The binder, a nanobody, covered a largely helical surface of a bacterial DUF7878 domain-containing protein, where aromatic and aliphatic side chains lay among lysines and glutamates.

Target sequence: MIKINLKGDFRIKQEDLFDYSLEKLLSIDCWMIIKINDKIFYNDWICPLEFFAQYKKWKEVKGLNLKKSFQYVTTDNSENPILSFFWSPAKKSWCIDSCLKKYIDSSAFSDEDLYCFFKQFENEIETHVI

Starting nanobody: EVQLVESGGGLVQPGGSLRLSCAASGYTYSITLMGWYRQAPGKGREFVAAIWSSGRTYYADSVKGRFTISRDNSKNTVYLQMNSLRAEDTAVYYCAALATGPSYSDYWGQGTQVTVSS

In silico complex, binder last:
């Protein structure tokens, strides 16, 4: 249902995956493409190490299980969040938003949909590690 | 509750060998990446080696050819074989693991001391 790809001629050093210094987090950018039901929702840049660090922090606070919003925020953009997943108690589901979205998506996402999204992100990171 | 338990550290002479182990204990879970970092007195933490669930391995330049990382898939255990040890390898060695997906946090061990001295 929801798919993510990271595109571009970029390389991630293995040693930098656990380095949270600001210099490293902003050292690399790439294109991120998010498709929802084969329609492009997001097609713009991110800093993949910064994204990864914020994802890891969200894991630390048990974000998925405790229904805490995931937000990717970057200092390199005047508008934020670049990407957001937030829980809707009324819909009992996750919603997606972005300040760079191509369209407003009203899909309801399950915990499993978010799990699969972030697992895909981890796989995309691995393919760019040297 | 999941814990990483390192073992195998100790005192060794230059040119000697040690084998470190890092076992993940707790409930059933998937691990995408396991690795070793080290920290010498007065220095920052330094990457040593990593192994992904795919089997791909990575090494810091300072240890290539001397250290070998391996993984026992059945036990969620990673090993670091350290050969041709030098005084500059003296450090506390930490194991780290990236859990697969967002359901579990990442984990760090408490560290094991490796001392290389004559």
């Amino acid at each position: 249902m929801i798919k993510i790809n990271l595109k571009g001629d970029f390389r991630i050093k293995q040693e930098d995956l656990f380095d949270y210094s600001l210099e490293k987090l902003l050292s690399i950018d790439c294109w991120m493409i998010i498709k929802i039901n084969d329609k492009i929702f997001y097609n713009d840049w991110i800093c993949p190490l910064e994204f990864f660090a914020q994802y890891k922090k969200w894991k630390e606070v048990k974000g998925l299980n405790l229904k805490k919003s995931f937000q990717y925020v970057t200092t390199d953009n005047s508008e934020n969040p670049i990407l957001s997943f937030f829980w809707s108690p009324a819909k009992k589901s996750w919603c997606i938003d972005s300040c760079l979205k191509k369209y407003i998506d009203s899909s309801a996402f399950s915990d499993e949909d978010l799990y699969c999204f972030f697992k895909q992100f981890e796989n995309e990171i691995e393919t760019h590690v040297i | 509750e999941v814990q990483l338990v390192e073992s195998g550290g100790g005192l060794v002479q230059p040119g000697g060998s040690l084998r470190l182990s890092c076992a993940a204990s707790g409930y059933t879970y998937s691990i995408t990446l396991m690795g070793w970092y080290r920290q010498a007195p007065g220095k920052g933490r330094e990457f040593v080696a990593a192994i992904w669930s795919s089997g791909r391995t990575y090494y810091a330049d300072s240890v290539k050819g001397r250290f070998t990382i391996s993984r026992d898939n059945s036990k969620n255990t990673v090993y670091l074989q350290m050969n041709s040890l030098r005084a500059e390898d003296t450090a506390v060695y930490y194991c780290a693991a990236l859990a697969t997906g967002p359901s579990y946090s990442d984990y760090w061990g408490q560290g094991t001391q490796v001392t290389v001295s004559s």

With each chain numbered sequentially, the nanobody's CDR2 loop met target Gln14, Glu126 and Val129, its framework and CDR1 lay against target Phe18, and CDR3 reached across target Lys59, Tyr115 and Glu122. All structures and binding changes described here were predicted by computation, not observed. Each variant was made from the parent sequence, the best design up to that point.

## Variant 1: Y104D

Tyr104 in CDR3 only grazed target Lys59. Replacing it with aspartate was predicted to boost binding, and this variant became the parent sequence. Asp104 made little direct contact either, although binder Thr100 now rested on target Tyr115. Longer-range attraction to the lysine may have helped.

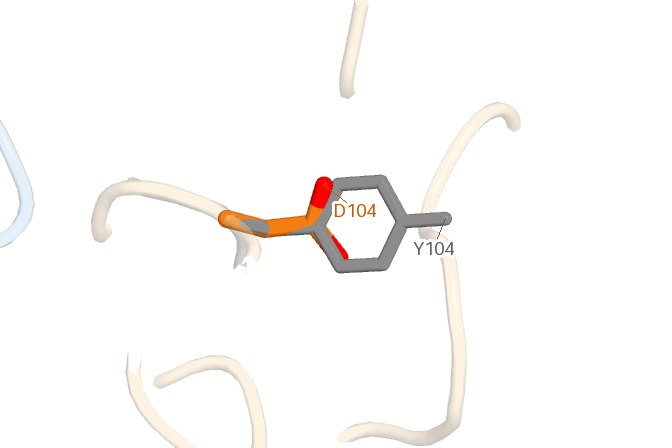
Y104D, with the old side chain gray and the new one orange; target residues, blue in close-ups, are too distant to appear here. In every panel, a dashed line is a polar contact in that particular model; a bond that most other predictions lack is treated as absent in the text.

## Variant 2: G101K

The backbone of CDR3 Gly101 hydrogen-bonded to target Tyr55 and Glu122. With lysine here, the design ranked far lower and could not be placed reliably on the target. The loop probably approached too closely to leave room for a long side chain.

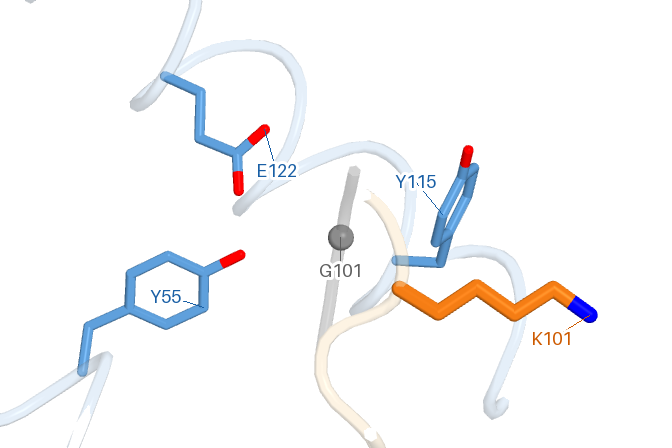
G101K with target Tyr55, Tyr115 and Glu122.

## Variant 3: Y58L

Tyr58 in CDR2 lay against target Gln14, Val129 and Ile130 and hydrogen-bonded to the Val129 backbone. Leucine was computed to be highly unfavorable, leaving the binding geometry uncertain. It offered neither a flat ring nor a hydroxyl, and either loss could have mattered.

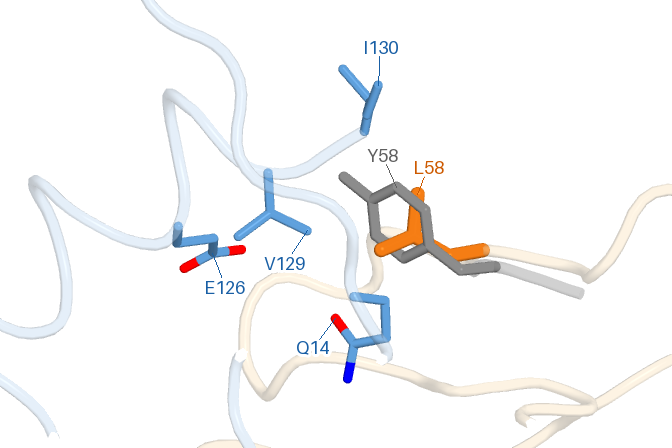
Y58L with target Gln14, Val129 and Ile130.

## Variant 4: L33Q/P102L

CDR1 Leu33 touched target Phe18, while CDR3 Pro102 nestled among target Trp58, Leu64, Tyr115 and Phe118. The double mutation was predicted to diminish binding greatly, and no dependable complex emerged. Glutamine may have been too polar for its site, or leucine may have loosened a turn held by proline.

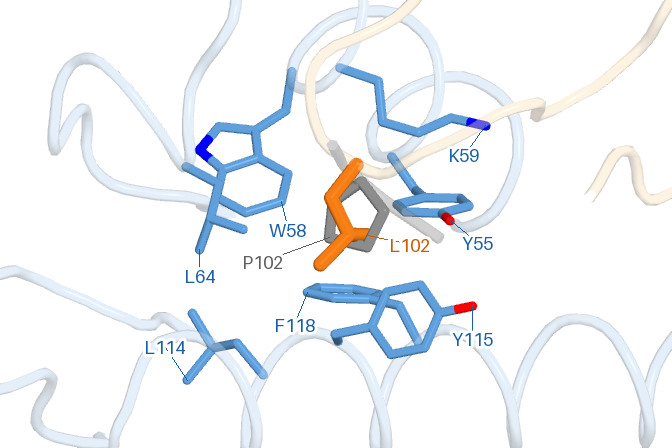
P102L among target Trp58, Leu64, Tyr115 and Phe118.

## Variant 5: T32S/T100S

CDR1 Thr32 hydrogen-bonded to target Glu122, and CDR3 Thr100 leaned on target Tyr115 and Lys119. With serine at both positions, the modelled interface deteriorated sharply. Ser32 kept no stable contact, and Ser100 traded packing for a hydrogen bond to Lys119. One or both threonine methyl groups probably helped seat these loops.

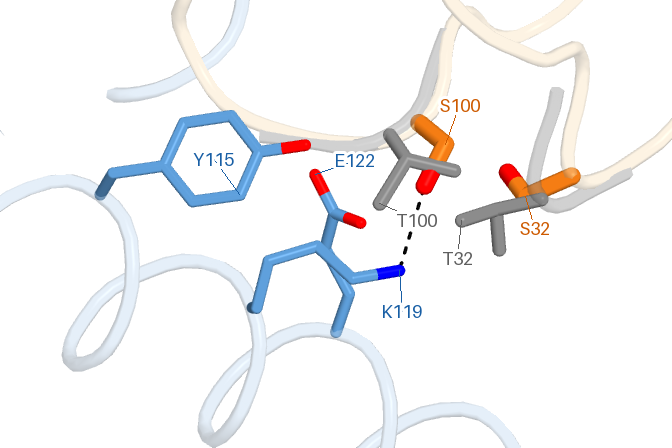
T32S/T100S with target Tyr115, Lys119 and Glu122.

## Variant 6: T100G

This mutation removed the Thr100 side chain from its place against target Tyr115 and Lys119. The variant ranked much lower. Glycine merely brushed those residues and target Glu122, suggesting a cost from lost packing, added flexibility or both.

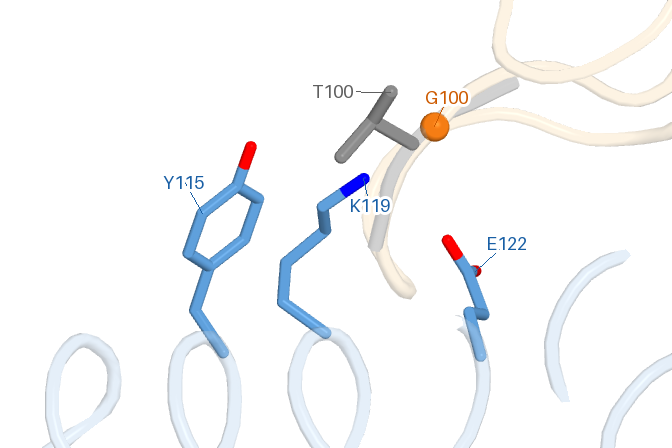
T100G with target Tyr115, Lys119 and Glu122.

## Variant 7: Y29D/T100G

CDR1 Tyr29 and CDR3 Thr100 both rested on target Tyr115. Changing them together was computed to be strongly unfavorable. Both contacts faded, and binder Asp106 lost its salt bridge to target Lys59. Because T100G was already costly alone, the effect of Y29D remained unclear.

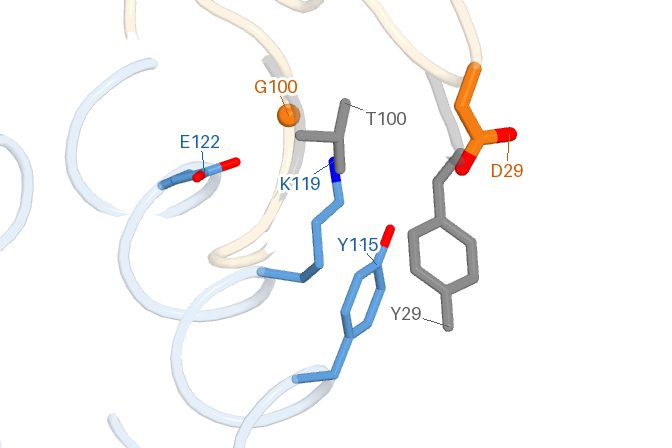
Y29D/T100G with target Tyr115, Lys119 and Glu122.

## Variant 8: S54A

Ser54 in CDR2 hydrogen-bonded to target Glu126. Alanine was predicted to diminish binding. It scarcely reached the glutamate and had no hydroxyl to offer the carboxylate, the likely source of the loss.

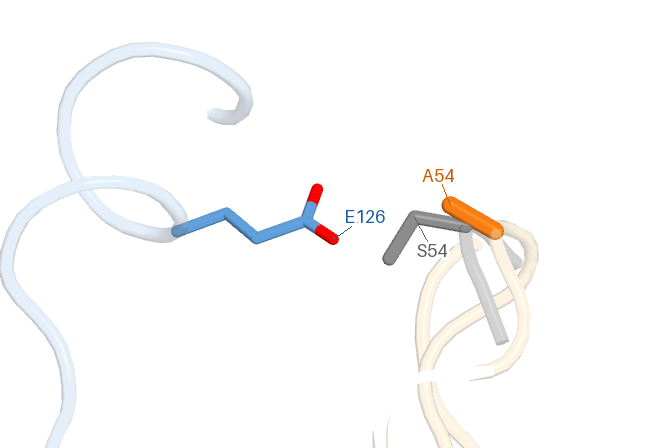
S54A beside target Glu126.

## Variant 9: L33T

Binder Leu33, lying against target Phe18, was now changed alone. The threonine variant ranked far lower, with no trustworthy placement on the target. A shorter, more polar side chain probably covered the phenyl ring poorly, consistent with the earlier variant containing glutamine here.

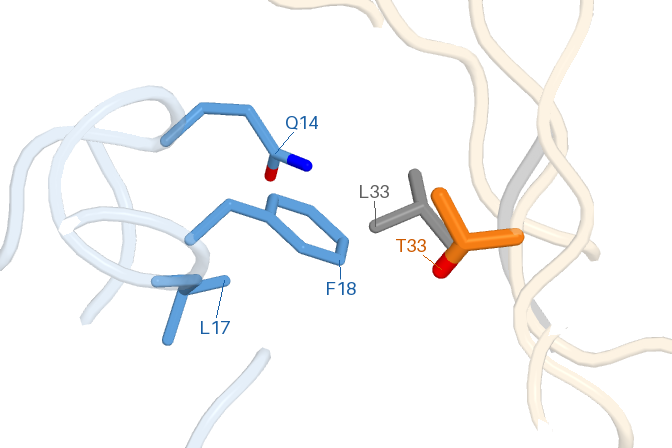
L33T with target Gln14, Leu17 and Phe18.

## Variant 10: S105W

Ser105 in CDR3 sat against target Glu60. With tryptophan, the modelled interface deteriorated greatly. Yet Trp105 spread over target Lys59, Glu60 and Lys62, and binder Asp106 gained a salt bridge to target Lys56. These added contacts did not explain the result.

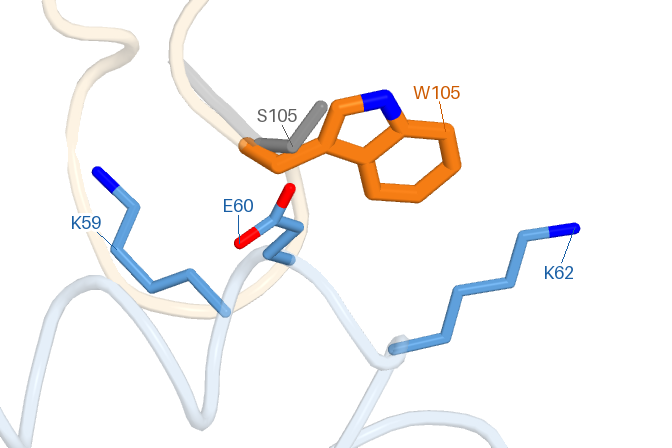
S105W with target Lys59, Glu60 and Lys62.

## Variant 11: D104T

Binder Asp104 made only glancing contact with target Lys59. Threonine was computed to be very unfavorable. Its backbone hydrogen-bonded to Lys59, but binder Ala99 lost its own bond to that lysine, and binder Thr100 slipped off target Tyr115. The negative charge may have helped position the loop.

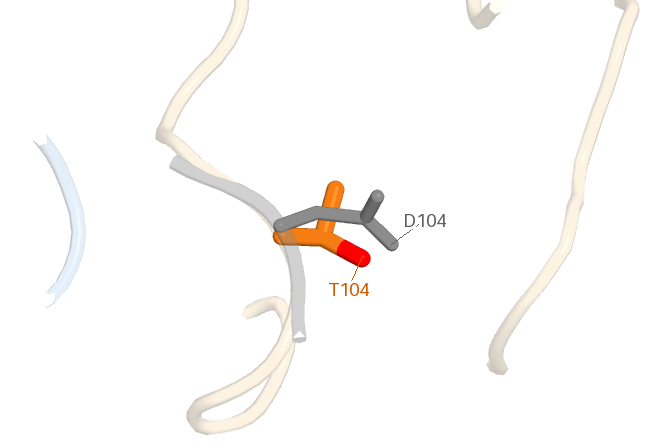
D104T, with no target residue near enough to be drawn.

## Variant 12: W52N/S103M

CDR2 Trp52 hydrogen-bonded to target Gln14 and covered target Leu17 and Glu126, whereas CDR3 Ser103 skimmed target Leu64, Asn65 and Tyr115. The variant ranked much lower, and its bound arrangement was unresolved. Losing the broad indole ring was a plausible cause, though neither mutation was tested alone.

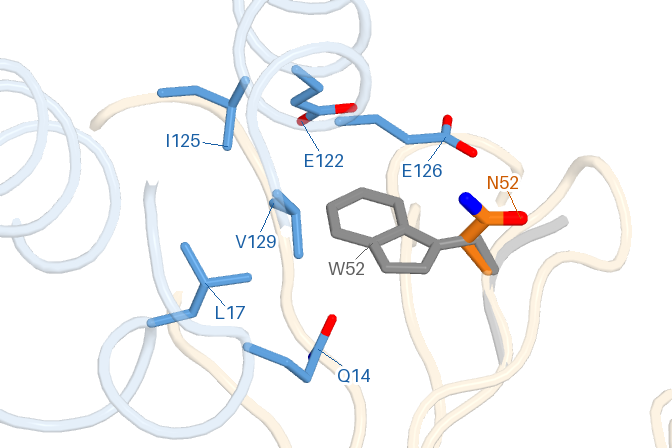
W52N, laid onto the earlier design's pose, with target Gln14, Leu17 and Glu126.

## Variant 13: S103P

Binder Ser103 lightly touched target Leu64, Asn65 and Tyr115. Proline was predicted to diminish binding. It settled against Leu64 and Tyr115, but binder Leu98, Ala99 and Thr100 lost their respective contacts with target Phe52, Lys59 and Tyr115. Its rigid ring may have displaced the preceding stretch of CDR3.

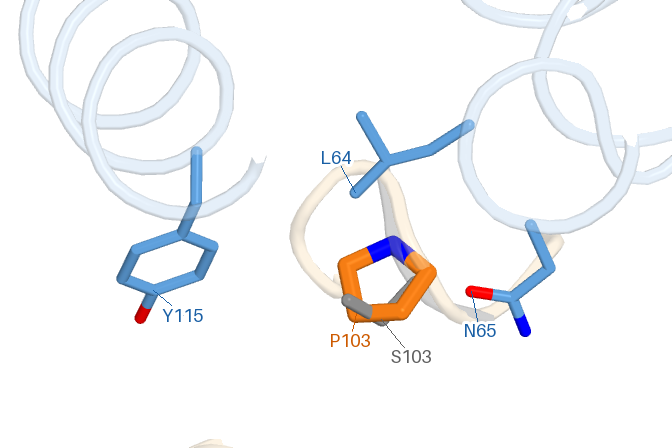
S103P with target Leu64, Asn65 and Tyr115.

## Variant 14: A99S/D106E

CDR3 held target Lys59 through the Ala99 backbone and an Asp106 salt bridge. When both residues changed, the modelled interface deteriorated markedly. Ser99 kept the backbone bond, while Glu106 turned to target Phe18, Tyr20 and Lys56. Binder Gly101 lost its hydrogen bonds to target Tyr55 and Glu122, suggesting a loop shift that either mutation could have caused.

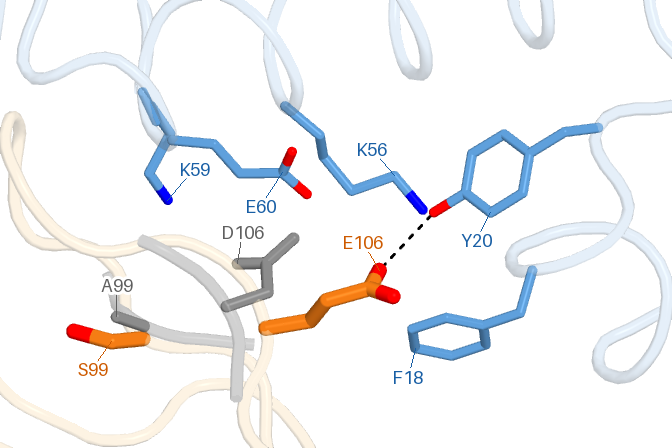
A99S/D106E with target Phe18, Tyr20, Lys56 and Lys59.

## Variant 15: A99Q/D106E

The same partners of target Lys59, binder Ala99 and Asp106, became glutamine and glutamate. This pair was computed to be highly unfavorable and yielded no reliable complex. Glutamine may have crowded the loop, although its effect was not isolated.

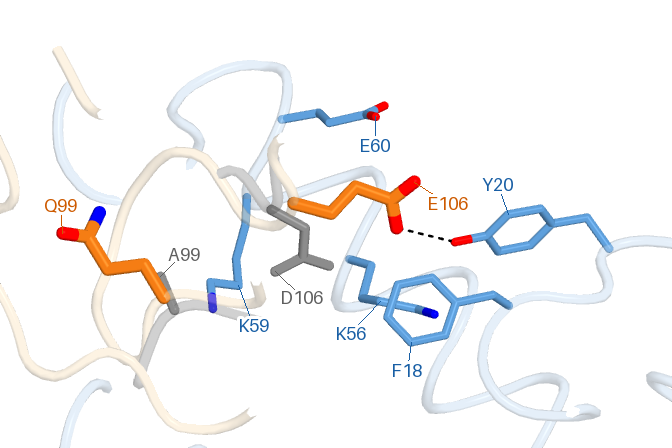
A99Q/D106E with target Phe18, Tyr20, Lys56 and Lys59.

## Variant 16: A50Q/D106A

CDR2 Ala50 abutted target Gln14, and CDR3 Asp106 paired with target Lys59. The variant ranked far lower, with no convincing docked arrangement. Crowding at Gln14, loss of the salt bridge, or both could have been responsible.

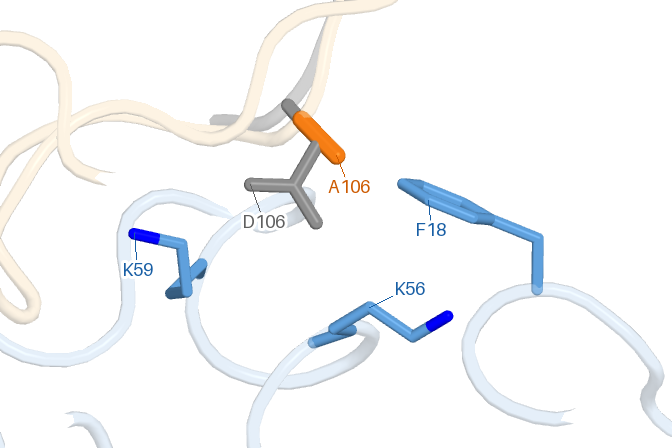
D106A with target Phe18, Lys56 and Lys59.

## Variant 17: L98Y/D106E

In CDR3, Leu98 touched target Phe52, and Asp106 formed its salt bridge with target Lys59. The pair of mutations was predicted to boost binding and joined Y104D in the parent sequence.

Tyr98 retained the Phe52 contact, extended along target Lys56, and hydrogen-bonded to target Lys59 and Glu122. Glu106 lay against target Phe18 and Tyr20 and hydrogen-bonded to the latter, though it approached the like charge of target Glu60. A ring tipped with a hydroxyl plausibly suited this partly hydrophobic, partly charged site. Neither mutation was tested alone, so the gain belonged to the pair.

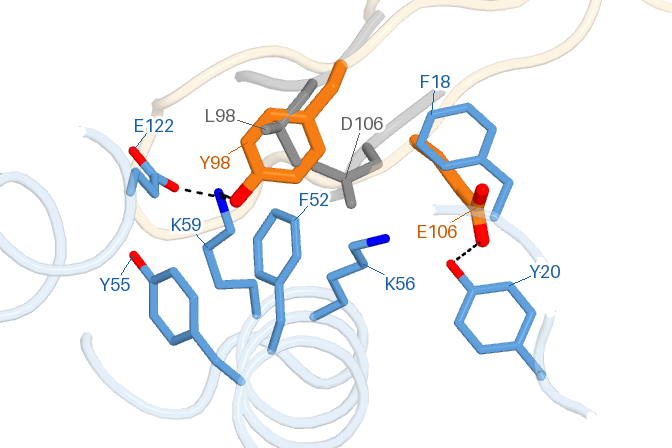
L98Y/D106E with target Phe18, Tyr20, Phe52, Lys56, Lys59 and Glu122.

## Variant 18: R56L/D104W

CDR2 Arg56 hydrogen-bonded to the backbone of target Glu126 and Val129, and the backbone of binder Asp104 now bonded to target Lys59. Replacing both was computed to be strongly unfavorable. Leu56 and Trp104 hardly reached the target, and binder Leu33 lost its contact with target Phe18. Removing the polar interactions at either site could have accounted for the decline.

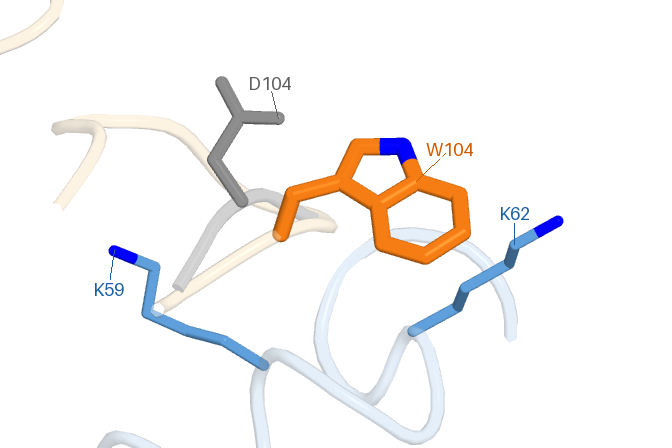
D104W with target Lys59 and Lys62.

## The final design and what the target favored

The best design carried L98Y/Y104D/D106E and ranked far higher than the starting nanobody.

Final sequence: EVQLVESGGGLVQPGGSLRLSCAASGYTYSITLMGWYRQAPGKGREFVAAIWSSGRTYYADSVKGRFTISRDNSKNTVYLQMNSLRAEDTAVYYCAAYATGPSDSEYWGQGTQVTVSS

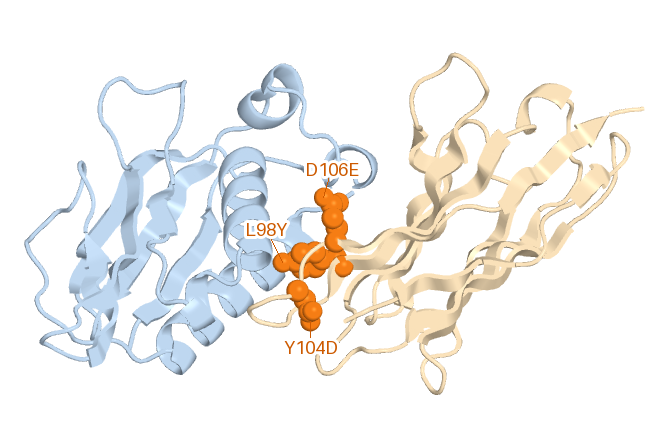
The final complex, with the target pale blue, the binder pale orange and the L98Y/Y104D/D106E side chains as orange spheres.

The predictions favored keeping the binder's aromatic Trp52 and Tyr58 around target Gln14, its hydrogen-bond donors Ser54 and Arg56 at target Glu126, and its hydrophobic Leu33 on target Phe18. Framework Tyr37 and Trp108 also covered that phenylalanine but were never varied.

In CDR3, they favored Tyr98 together with Glu106, combining packing with hydrogen bonds, and an acidic Asp104 near target Lys59. Compact Ala99, Thr100, Gly101 and Pro102 appeared to hold the loop close to target Lys59 and Tyr115. The evidence for binder positions 52, 56, 98, 99, 102 and 106 came only from paired mutations.

The predictions argued against trimming side chains that already packed or hydrogen-bonded, putting a polar residue at binder position 33, adding bulk at 101 or 105, or placing proline at 103. Even where such a change added local contacts, the design as a whole ranked lower.